Designing a small binder for an MmcQ/YjbR family protein

The site on this MmcQ/YjbR family DNA-binding protein from Hamadaea poses a mixed chemical problem. One helix presents a row of acidic side chains, another offers small alanines and a serine among larger residues, and a nearby loop carries both charges. A binder has to cover the nonpolar surface while accommodating charged groups that are costly to take out of water. All structures here are computed, and each reported effect comes from a model's assessment of the interface rather than from a measurement.

Target sequence: MSDAQTARRLGLELPEAEDHSSAGFVQLRVRGKQFAWTFLDRAEPSGPREPEINVLAIRCTAADKQALLASDAEKFFTTDHYRGFPAILVRLAKVDDDELRELLIEGWRCQVPKKLAKEFDARHGA

Starting binder sequence: SPEPSDAEFRRIMRVLLNIIPESDDREILERVYDFLVSELKRTRNPSHARYIFYVLSLAYEKHGVGSNFEEVRRYFEEFMRAHQ

Predicted complex (target, then binder):
Amino acid sequence: MSDAQTARRLGLELPEAEDHSSAGFVQLRVRGKQFAWTFLDRAEPSGPREPEINVLAIRCTAADKQALLASDAEKFFTTDHYRGFPAILVRLAKVDDDELRELLIEGWRCQVPKKLAKEFDARHGA
Amino acid sequence: SPEPSDAEFRRIMRVLLNIIPESDDREILERVYDFLVSELKRTRNPSHARYIFYVLSLAYEKHGVGSNFEEVRRYFEEFMRAHQ
């Protein structure tokens, strides 16, 4: 089981990761693009969004998103607002730190040049 | 091989999932497909099985690879019935 503090720490281990978090809100960027952030839930269609501190949005490819959604509804979900958006919603209490690290790496990979991603993989045995 | 952890599974699948959309080499796609069928038959983890089957379905629908796909679908459906 993981949490937002762990997600923030693990994401900041990634090359060039930048911490743009605020009180109660995780936001991690790389090269000006966010790759992980606290999900803001909306209870009413026109109402305010409220943070779900234990739900993290992580950037992903469209193909990976659909595969994740098909795989484990306890860990992964989406909303109508996120349906066409290239991010997966993750219930942090349902994943361990090692799986979360892999999900964060993929989010970061989506936002960096292929050269940087390949250099990272070479150094980390991927 | 032993059953991979969720983390190990994510590492393996990210490589394969990136190959399928980008490749037009049918021999590579058929080899990836065959590997995934092997992994589907080895796993006892329903979450991993659902992920793998989705990726096999994508390869079949997008590239027409996997002449045995209907056999694989029947295997997957039986597996899920037994592990619900």
């Amino acid at each position: 089981m993981s949490d937002a503090q762990t997600a923030r720490r693990l994401g900041l281990e990634l090359p060039e990761a930048e911490d743009h978090s605020s009180a109660g809100f995780v936001q991690l960027r790389v090269r000006g693009k966010q790759f992980a952030w606290t999900f803001l839930d909306r209870a009413e269609p026109s109402g305010p969004r409220e943070p779900e501190i234990n739900v993290l949005a992580i950037r992903c490819t469209a193909a990976d998103k659909q595969a994740l959604l098909a795989s484990d509804a306890e860990k992964f979900f989406t909303t109508d607002h996120y349906r066409g958006f290239p991010a997966i919603l993750v219930r942090l209490a349902k994943v361990d730190d090692d799986e979360l690290r892999e999900l964060l790496i993929e989010g970061w990979r989506c936002q960096v040049p292929k050269k940087l991603a390949k250099e990272f993989d070479a150094r980390h045995g991927a | 091989s032993p059953e991979p952890s969720d983390a190990e599974f994510r590492r393996i699948m990210r490589v394969l999932l990136n190959i399928i959309p980008e490749s037009d080499d049918r021999e590579i796609l058929e080899r990836v497909y065959d590997f995934l069928v092997s992994e589907l038959k080895r796993t006892r983890n329903p979450s991993h099985a659902r992920y793998i089957f989705y990726v096999l379905s994508l390869a079949y629908e997008k590239h027409g690879v996997g002449s045995n796909f209907e056999e694989v679908r029947r295997y997957f459906e039986e597996f899920m019935r037994a592990h619900q």

The starting binder uses its first and third helices. On the first, Arg10, Arg11 and Arg14 form salt bridges along the target's Glu99, Glu102 and Glu106, Asp6 pairs with the target's Lys75, and Leu17 rests against its Asp64. On the third, Ser47, Arg50, Tyr51 and Tyr54 cover the target's stretch from Asp64 to Asp72. Mutations always refer to the binder. Each mutant is compared with the baseline, the best design so far, which is initially this one.

Asn18Arg is predicted to leave binding about the same. Asn18, on the first helix, has no steady contact with the target, and the arginine only brings a positive charge near the target's Arg109. It finds no acidic partner, and the mutation is not kept.

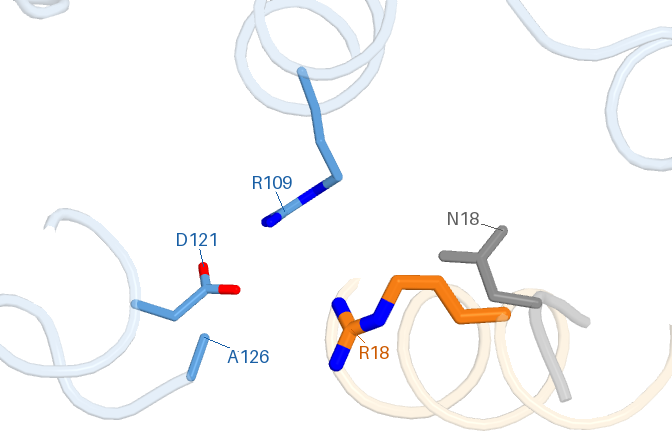
Asn18Arg with the target's Arg109, Asp121 and Ala126, the old side chain in gray, the new one in orange and target residues in blue. In every panel, a dashed line is a polar contact in that particular model; the text follows the consensus of the predictions, so the two can differ.

Arg50Gly is predicted to bind much worse. Arg50 lies against the target's Ser71 and hydrogen-bonds to its backbone, whereas glycine only grazes the target's Ala70. Losing that anchor is a likely cause, and glycine's flexibility may also weaken the third helix.

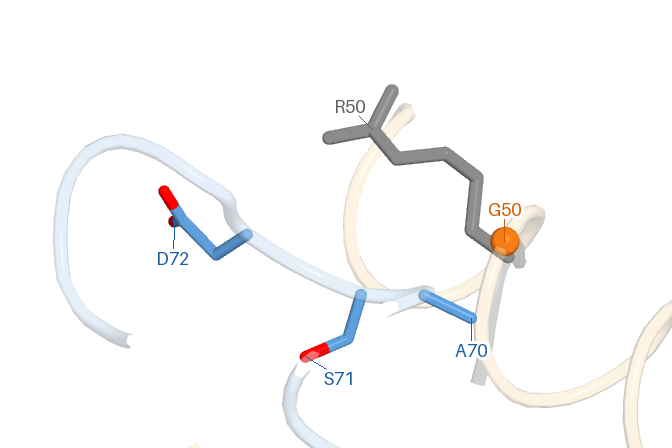
Arg50Gly beside the target's Ala70, Ser71 and Asp72.

Tyr54Trp is expected to hurt. Both rings lie on the target's Gln66, Ala67 and Ala70, so the larger one gains no new partner. Meanwhile the binder's Arg10 loses its packing on the target's Leu68 and Glu102, suggesting that the extra bulk changes how the binder sits.

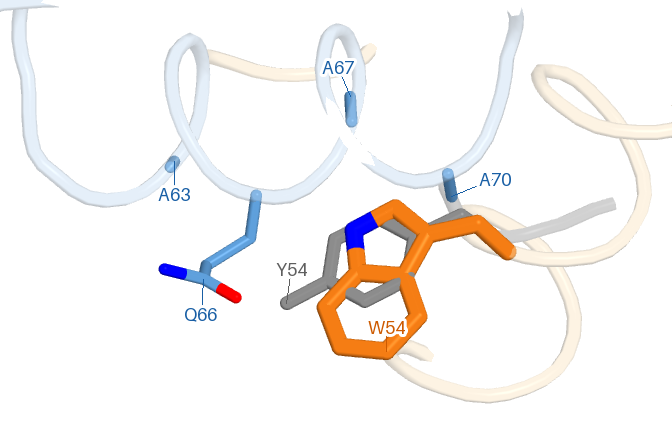
Tyr54Trp with the target's Ala63, Gln66, Ala67 and Ala70.

Ile28Leu/Asn45Lys is predicted to bind better, and becomes the baseline. Position 28 is in the second helix and position 45 in a loop, and neither makes steady contact with the target before or after. The binder's Arg10 shifts its packing from the target's Leu68 and Glu102 to Glu99, but this does not clearly explain the gain. Neither mutation can be credited separately.

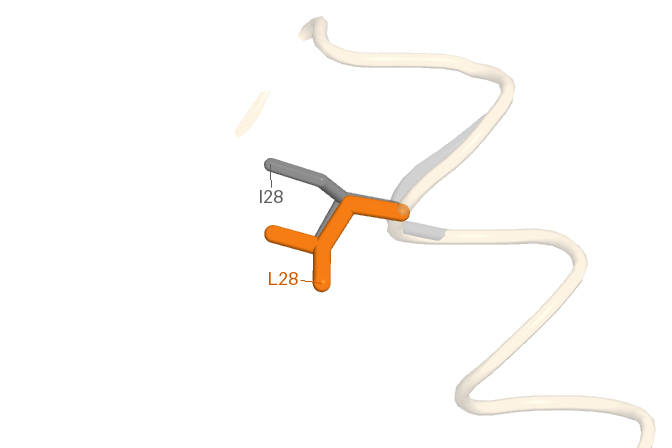
Ile28Leu, with the old binder laid onto the new pose and no target residue close enough to draw.

On this new baseline, Arg50Gly is again expected to hurt, though less severely. The hydrogen bond to the target's Ser71 backbone disappears, leaving only glancing contact with Ala70 and Ser71. The same loss in both backgrounds supports a real role for the arginine side chain.

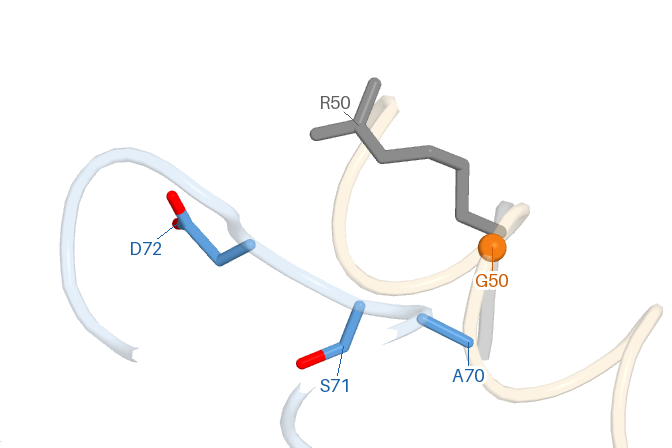
Arg50Gly on the updated baseline, near the target's Ala70, Ser71 and Asp72.

Ser47Tyr is predicted to bind far worse. The serine sits against Asp72 in the target's loop, and tyrosine touches both Asp72 and Ser71. Added contact is no benefit here, perhaps because a large ring fits poorly where the third helix approaches the loop.

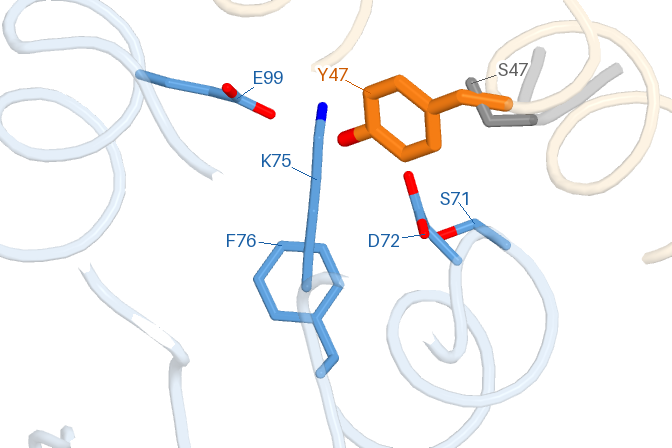
Ser47Tyr with the target's Ser71, Asp72, Lys75, Phe76 and Glu99.

Arg14Asp/Ser47Asp is expected to hurt badly, and the model cannot place the binder with confidence. In the baseline, Arg14 forms a salt bridge with the target's Glu106 and Ser47 touches its Asp72. Both mutations would put an acid opposite an acid, so repulsion is plausible, but this mutant cannot apportion the blame.

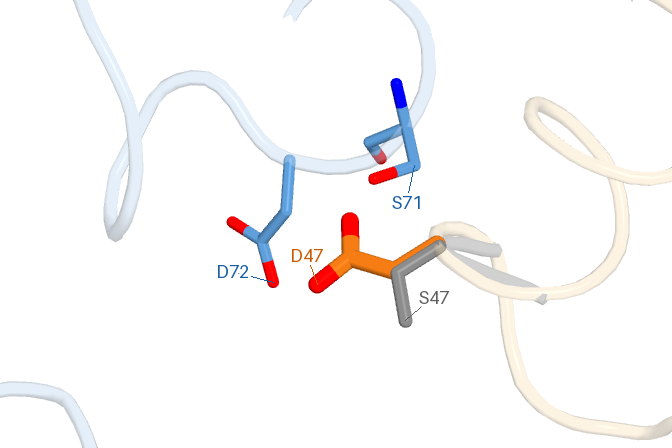
Ser47Asp near the target's Ser71 and Asp72, with the mutant laid onto the earlier pose.

With Asp6Ala, predicted binding is essentially unchanged, and the baseline stays. Alanine still touches the target's Glu99 but gives up the salt bridge to its Lys75. It also removes a negative charge from beside Glu99, so the lost attraction and the relieved repulsion may roughly cancel.

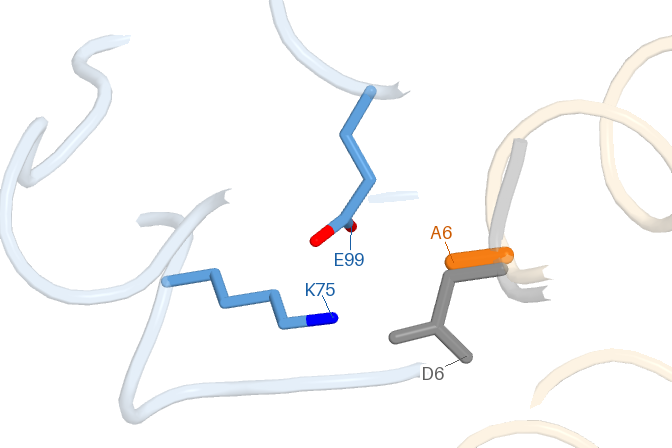
Asp6Ala between the target's Lys75 and Glu99.

Tyr54Leu is predicted to bind much worse, with no reliable placement of the binder. Leucine is hydrophobic, but its branched shape may be unable to cover the target's Gln66, Ala67 and Ala70 as a flat ring does. Taken with the tryptophan result, this suggests that both shape and size matter.

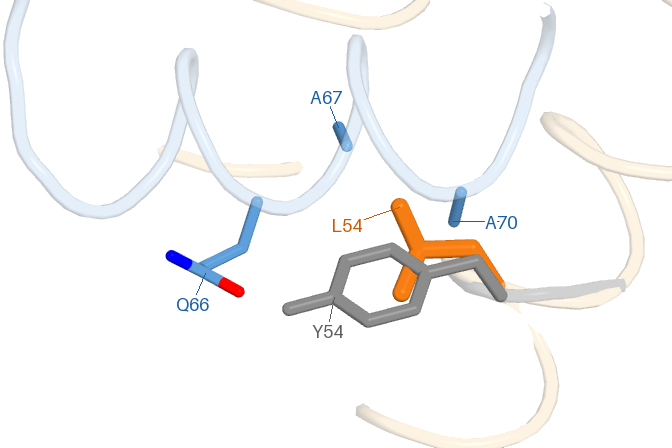
Tyr54Leu laid onto the earlier pose, with the target's Gln66, Ala67 and Ala70.

Asp6Glu/Arg10Met is expected to hurt. Glutamate reproduces the contacts of Asp6, including the salt bridge to the target's Lys75. Methionine lies against the target's Glu99 and Leu103, but loses the arginine's contact with Phe76 and its salt bridge to Glu99. That makes position 10 the likelier cause, although it is not tested alone.

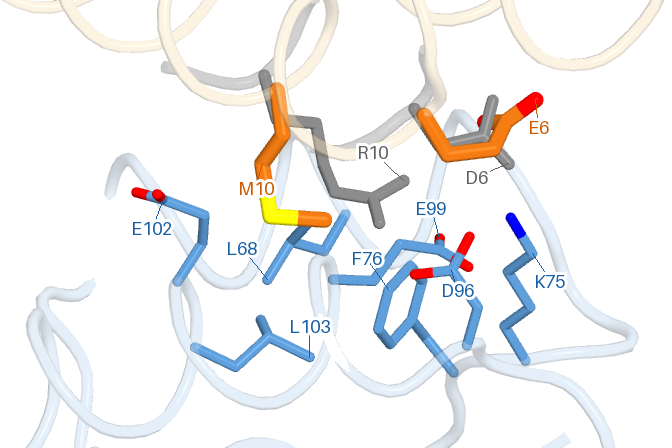
Asp6Glu/Arg10Met with target residues including Lys75, Phe76, Glu99 and Leu103.

Arg14Lys is predicted to bind worse. Lysine keeps the salt bridge to the target's Glu106 and adds one to its Asp64, so the contacts alone do not explain the decline. Arginine's broad guanidinium group may suit this cluster of acids better than lysine's compact amine.

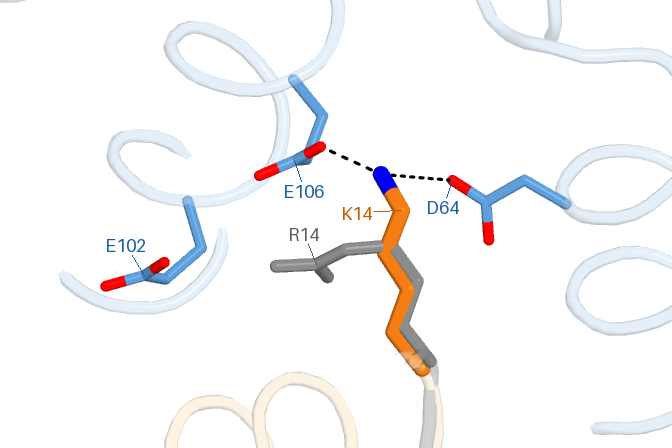
Arg14Lys among the target's Asp64, Glu102 and Glu106.

Val15Pro is expected to help, and is carried forward into the baseline. Neither residue makes steady contact with the target. Nearby, the binder's Ala7 gains contact with the target's Glu102, and Arg10 returns to Leu68 and Glu102, leaving Lys75 and Phe76. The binder's Arg11 loses its salt bridge to Glu102. Proline usually disrupts a helix, and a local distortion might reposition these side chains, but the cause of the gain is uncertain.

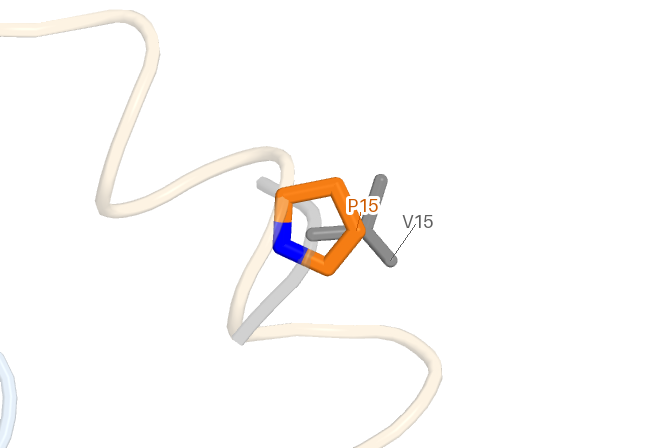
Val15Pro, with no target residue close enough to draw.

Leu17Glu is predicted to bind far worse, and no dependable complex emerges. In the current baseline, Leu17 covers the target's Ala63 and Ala67. Glutamate would put a charge on this nonpolar patch, close to the target's Asp64, which probably carries both a desolvation cost and repulsion.

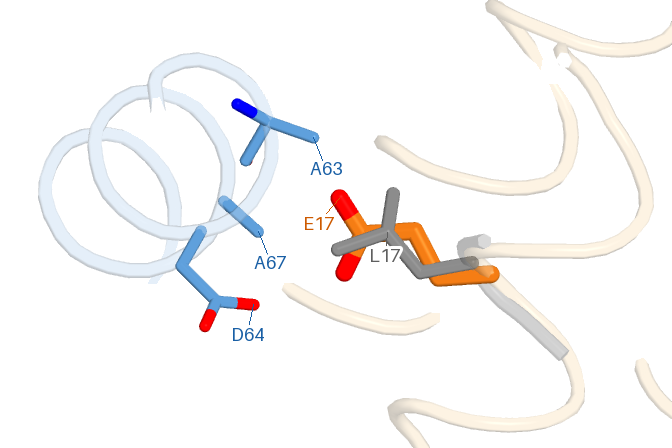
Leu17Glu laid onto the earlier pose, with the target's Ala63, Asp64 and Ala67.

Arg50Glu/Tyr54Lys is expected to hurt severely, leaving the binder's position unresolved. Glutamate cannot donate a hydrogen bond to the target's Ser71 backbone, and lysine replaces the ring over its Gln66, Ala67 and Ala70 with a flexible, charged chain. Both positions are sensitive on their own, so either change could be responsible.

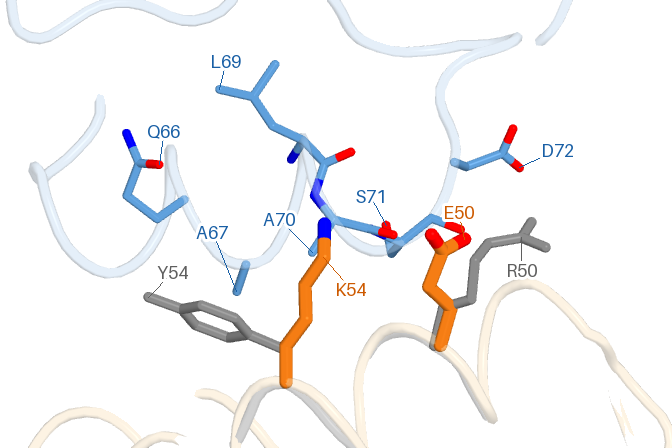
Arg50Glu/Tyr54Lys laid onto the earlier pose, along the target's Gln66, Ala67 and Leu69 to Asp72.

Asp6Tyr/Tyr51Gly is predicted to bind much worse, also without a trustworthy pose. The mutant removes the acid that pairs with the target's Lys75 and the ring that lies on its Ala67 and Ser71. Since alanine is tolerated at position 6, suspicion falls on losing Tyr51, though a bulky tyrosine at 6 could do its own harm.

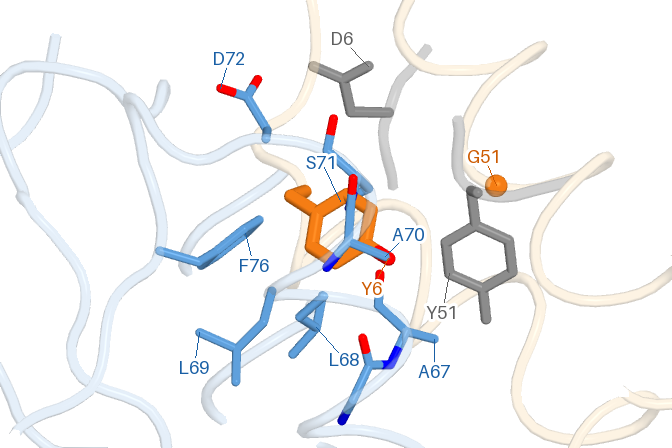
Asp6Tyr/Tyr51Gly laid onto the earlier pose, with the target's Gln66 to Asp72 and Phe76.

Asp6Ser/Ser47Asp is expected to make little difference, and is not retained. Serine loses the salt bridge to the target's Lys75 but still touches Glu99, much as alanine does. Asp47 stays against the target's Asp72 despite their like charges. Its tolerance here points to Arg14Asp as the main problem in Arg14Asp/Ser47Asp, although the backgrounds differ.

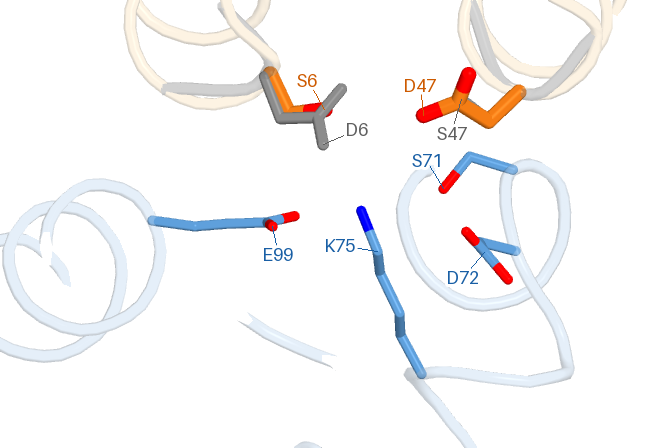
Asp6Ser/Ser47Asp with the target's Ser71, Asp72, Lys75 and Glu99.

Arg14Met/Arg50Tyr is predicted to bind far worse. In this baseline, Arg14 forms salt bridges with the target's Asp64, Glu102 and Glu106, while methionine merely lies against Asp64 and Glu106. Tyr50 touches the target's Ala70 and Ser71 but lacks the backbone hydrogen bond. Packing apparently cannot replace the polar interactions, though the share of each mutation is unknown.

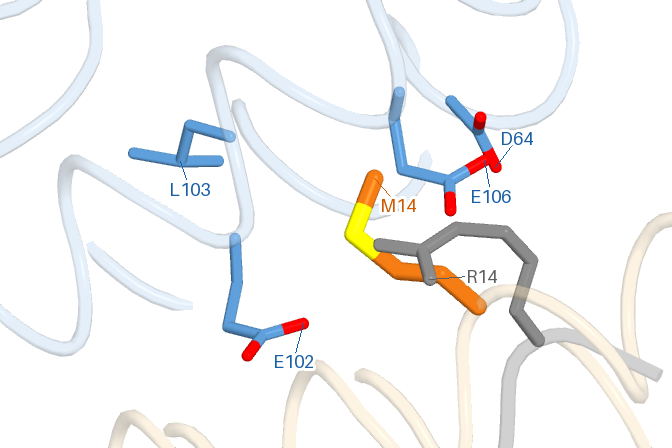
Arg14Met with the target's Asp64, Glu102, Leu103 and Glu106.

Tyr51Asn/Tyr54Ile is expected to hurt greatly, and the model finds no convincing arrangement. It removes both rings that cover the target's Gln66, Ala67, Ala70 and Ser71. A short polar asparagine and a branched isoleucine probably cannot rebuild that surface. The result agrees with Tyr54Leu but does not isolate position 51.

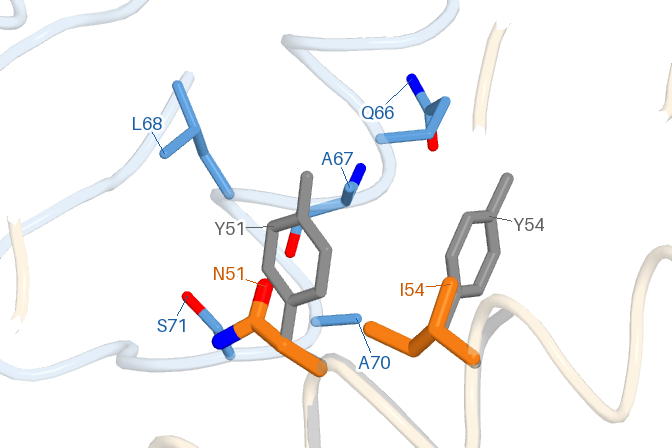
Tyr51Asn/Tyr54Ile laid onto the earlier pose, with the target's Gln66, Ala67, Leu68, Ala70 and Ser71.

The best design overall carries Val15Pro/Ile28Leu/Asn45Lys. It is predicted to bind far better than the start, with a confidently modelled interface, although none of its mutated residues makes steady contact with the target.

Final binder sequence: SPEPSDAEFRRIMRPLLNIIPESDDRELLERVYDFLVSELKRTRKPSHARYIFYVLSLAYEKHGVGSNFEEVRRYFEEFMRAHQ

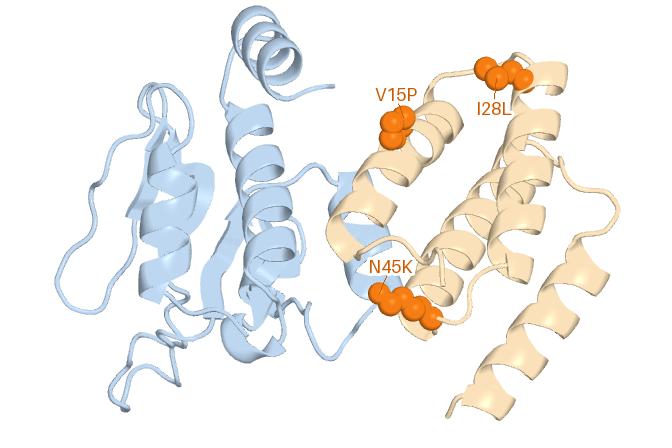
The final complex, with the target in pale blue, the binder in pale orange and side chains that differ from the start as orange spheres.

For this target, the predictions favor arginines facing the acids and tyrosines lying over the alanine-rich helix. On the binder, Arg14 reaches the target's Asp64, Glu102 and Glu106, and even lysine is a poorer substitute. Arg50 holds the target's Ser71 backbone, Leu17 provides nonpolar cover for its Ala63 and Ala67, and Tyr54 suits its Gln66, Ala67 and Ala70 better than tryptophan or leucine. The binder's Arg10, against the target's Glu99 and Glu102, and Tyr51, against Ala67 and Ser71, also look worth keeping, though that evidence comes only from paired mutations.

Binder positions 6 and 47 tolerate the small residues tried, and the salt bridge to the target's Lys75 appears dispensable. The predictions argue against a bulky ring at 47, an acid at 14 or 17, glycine at 50 and nonaromatic replacements for the tyrosines. They favor preserving the main contacts while exploring the binder positions around them, where the modelled gains arise.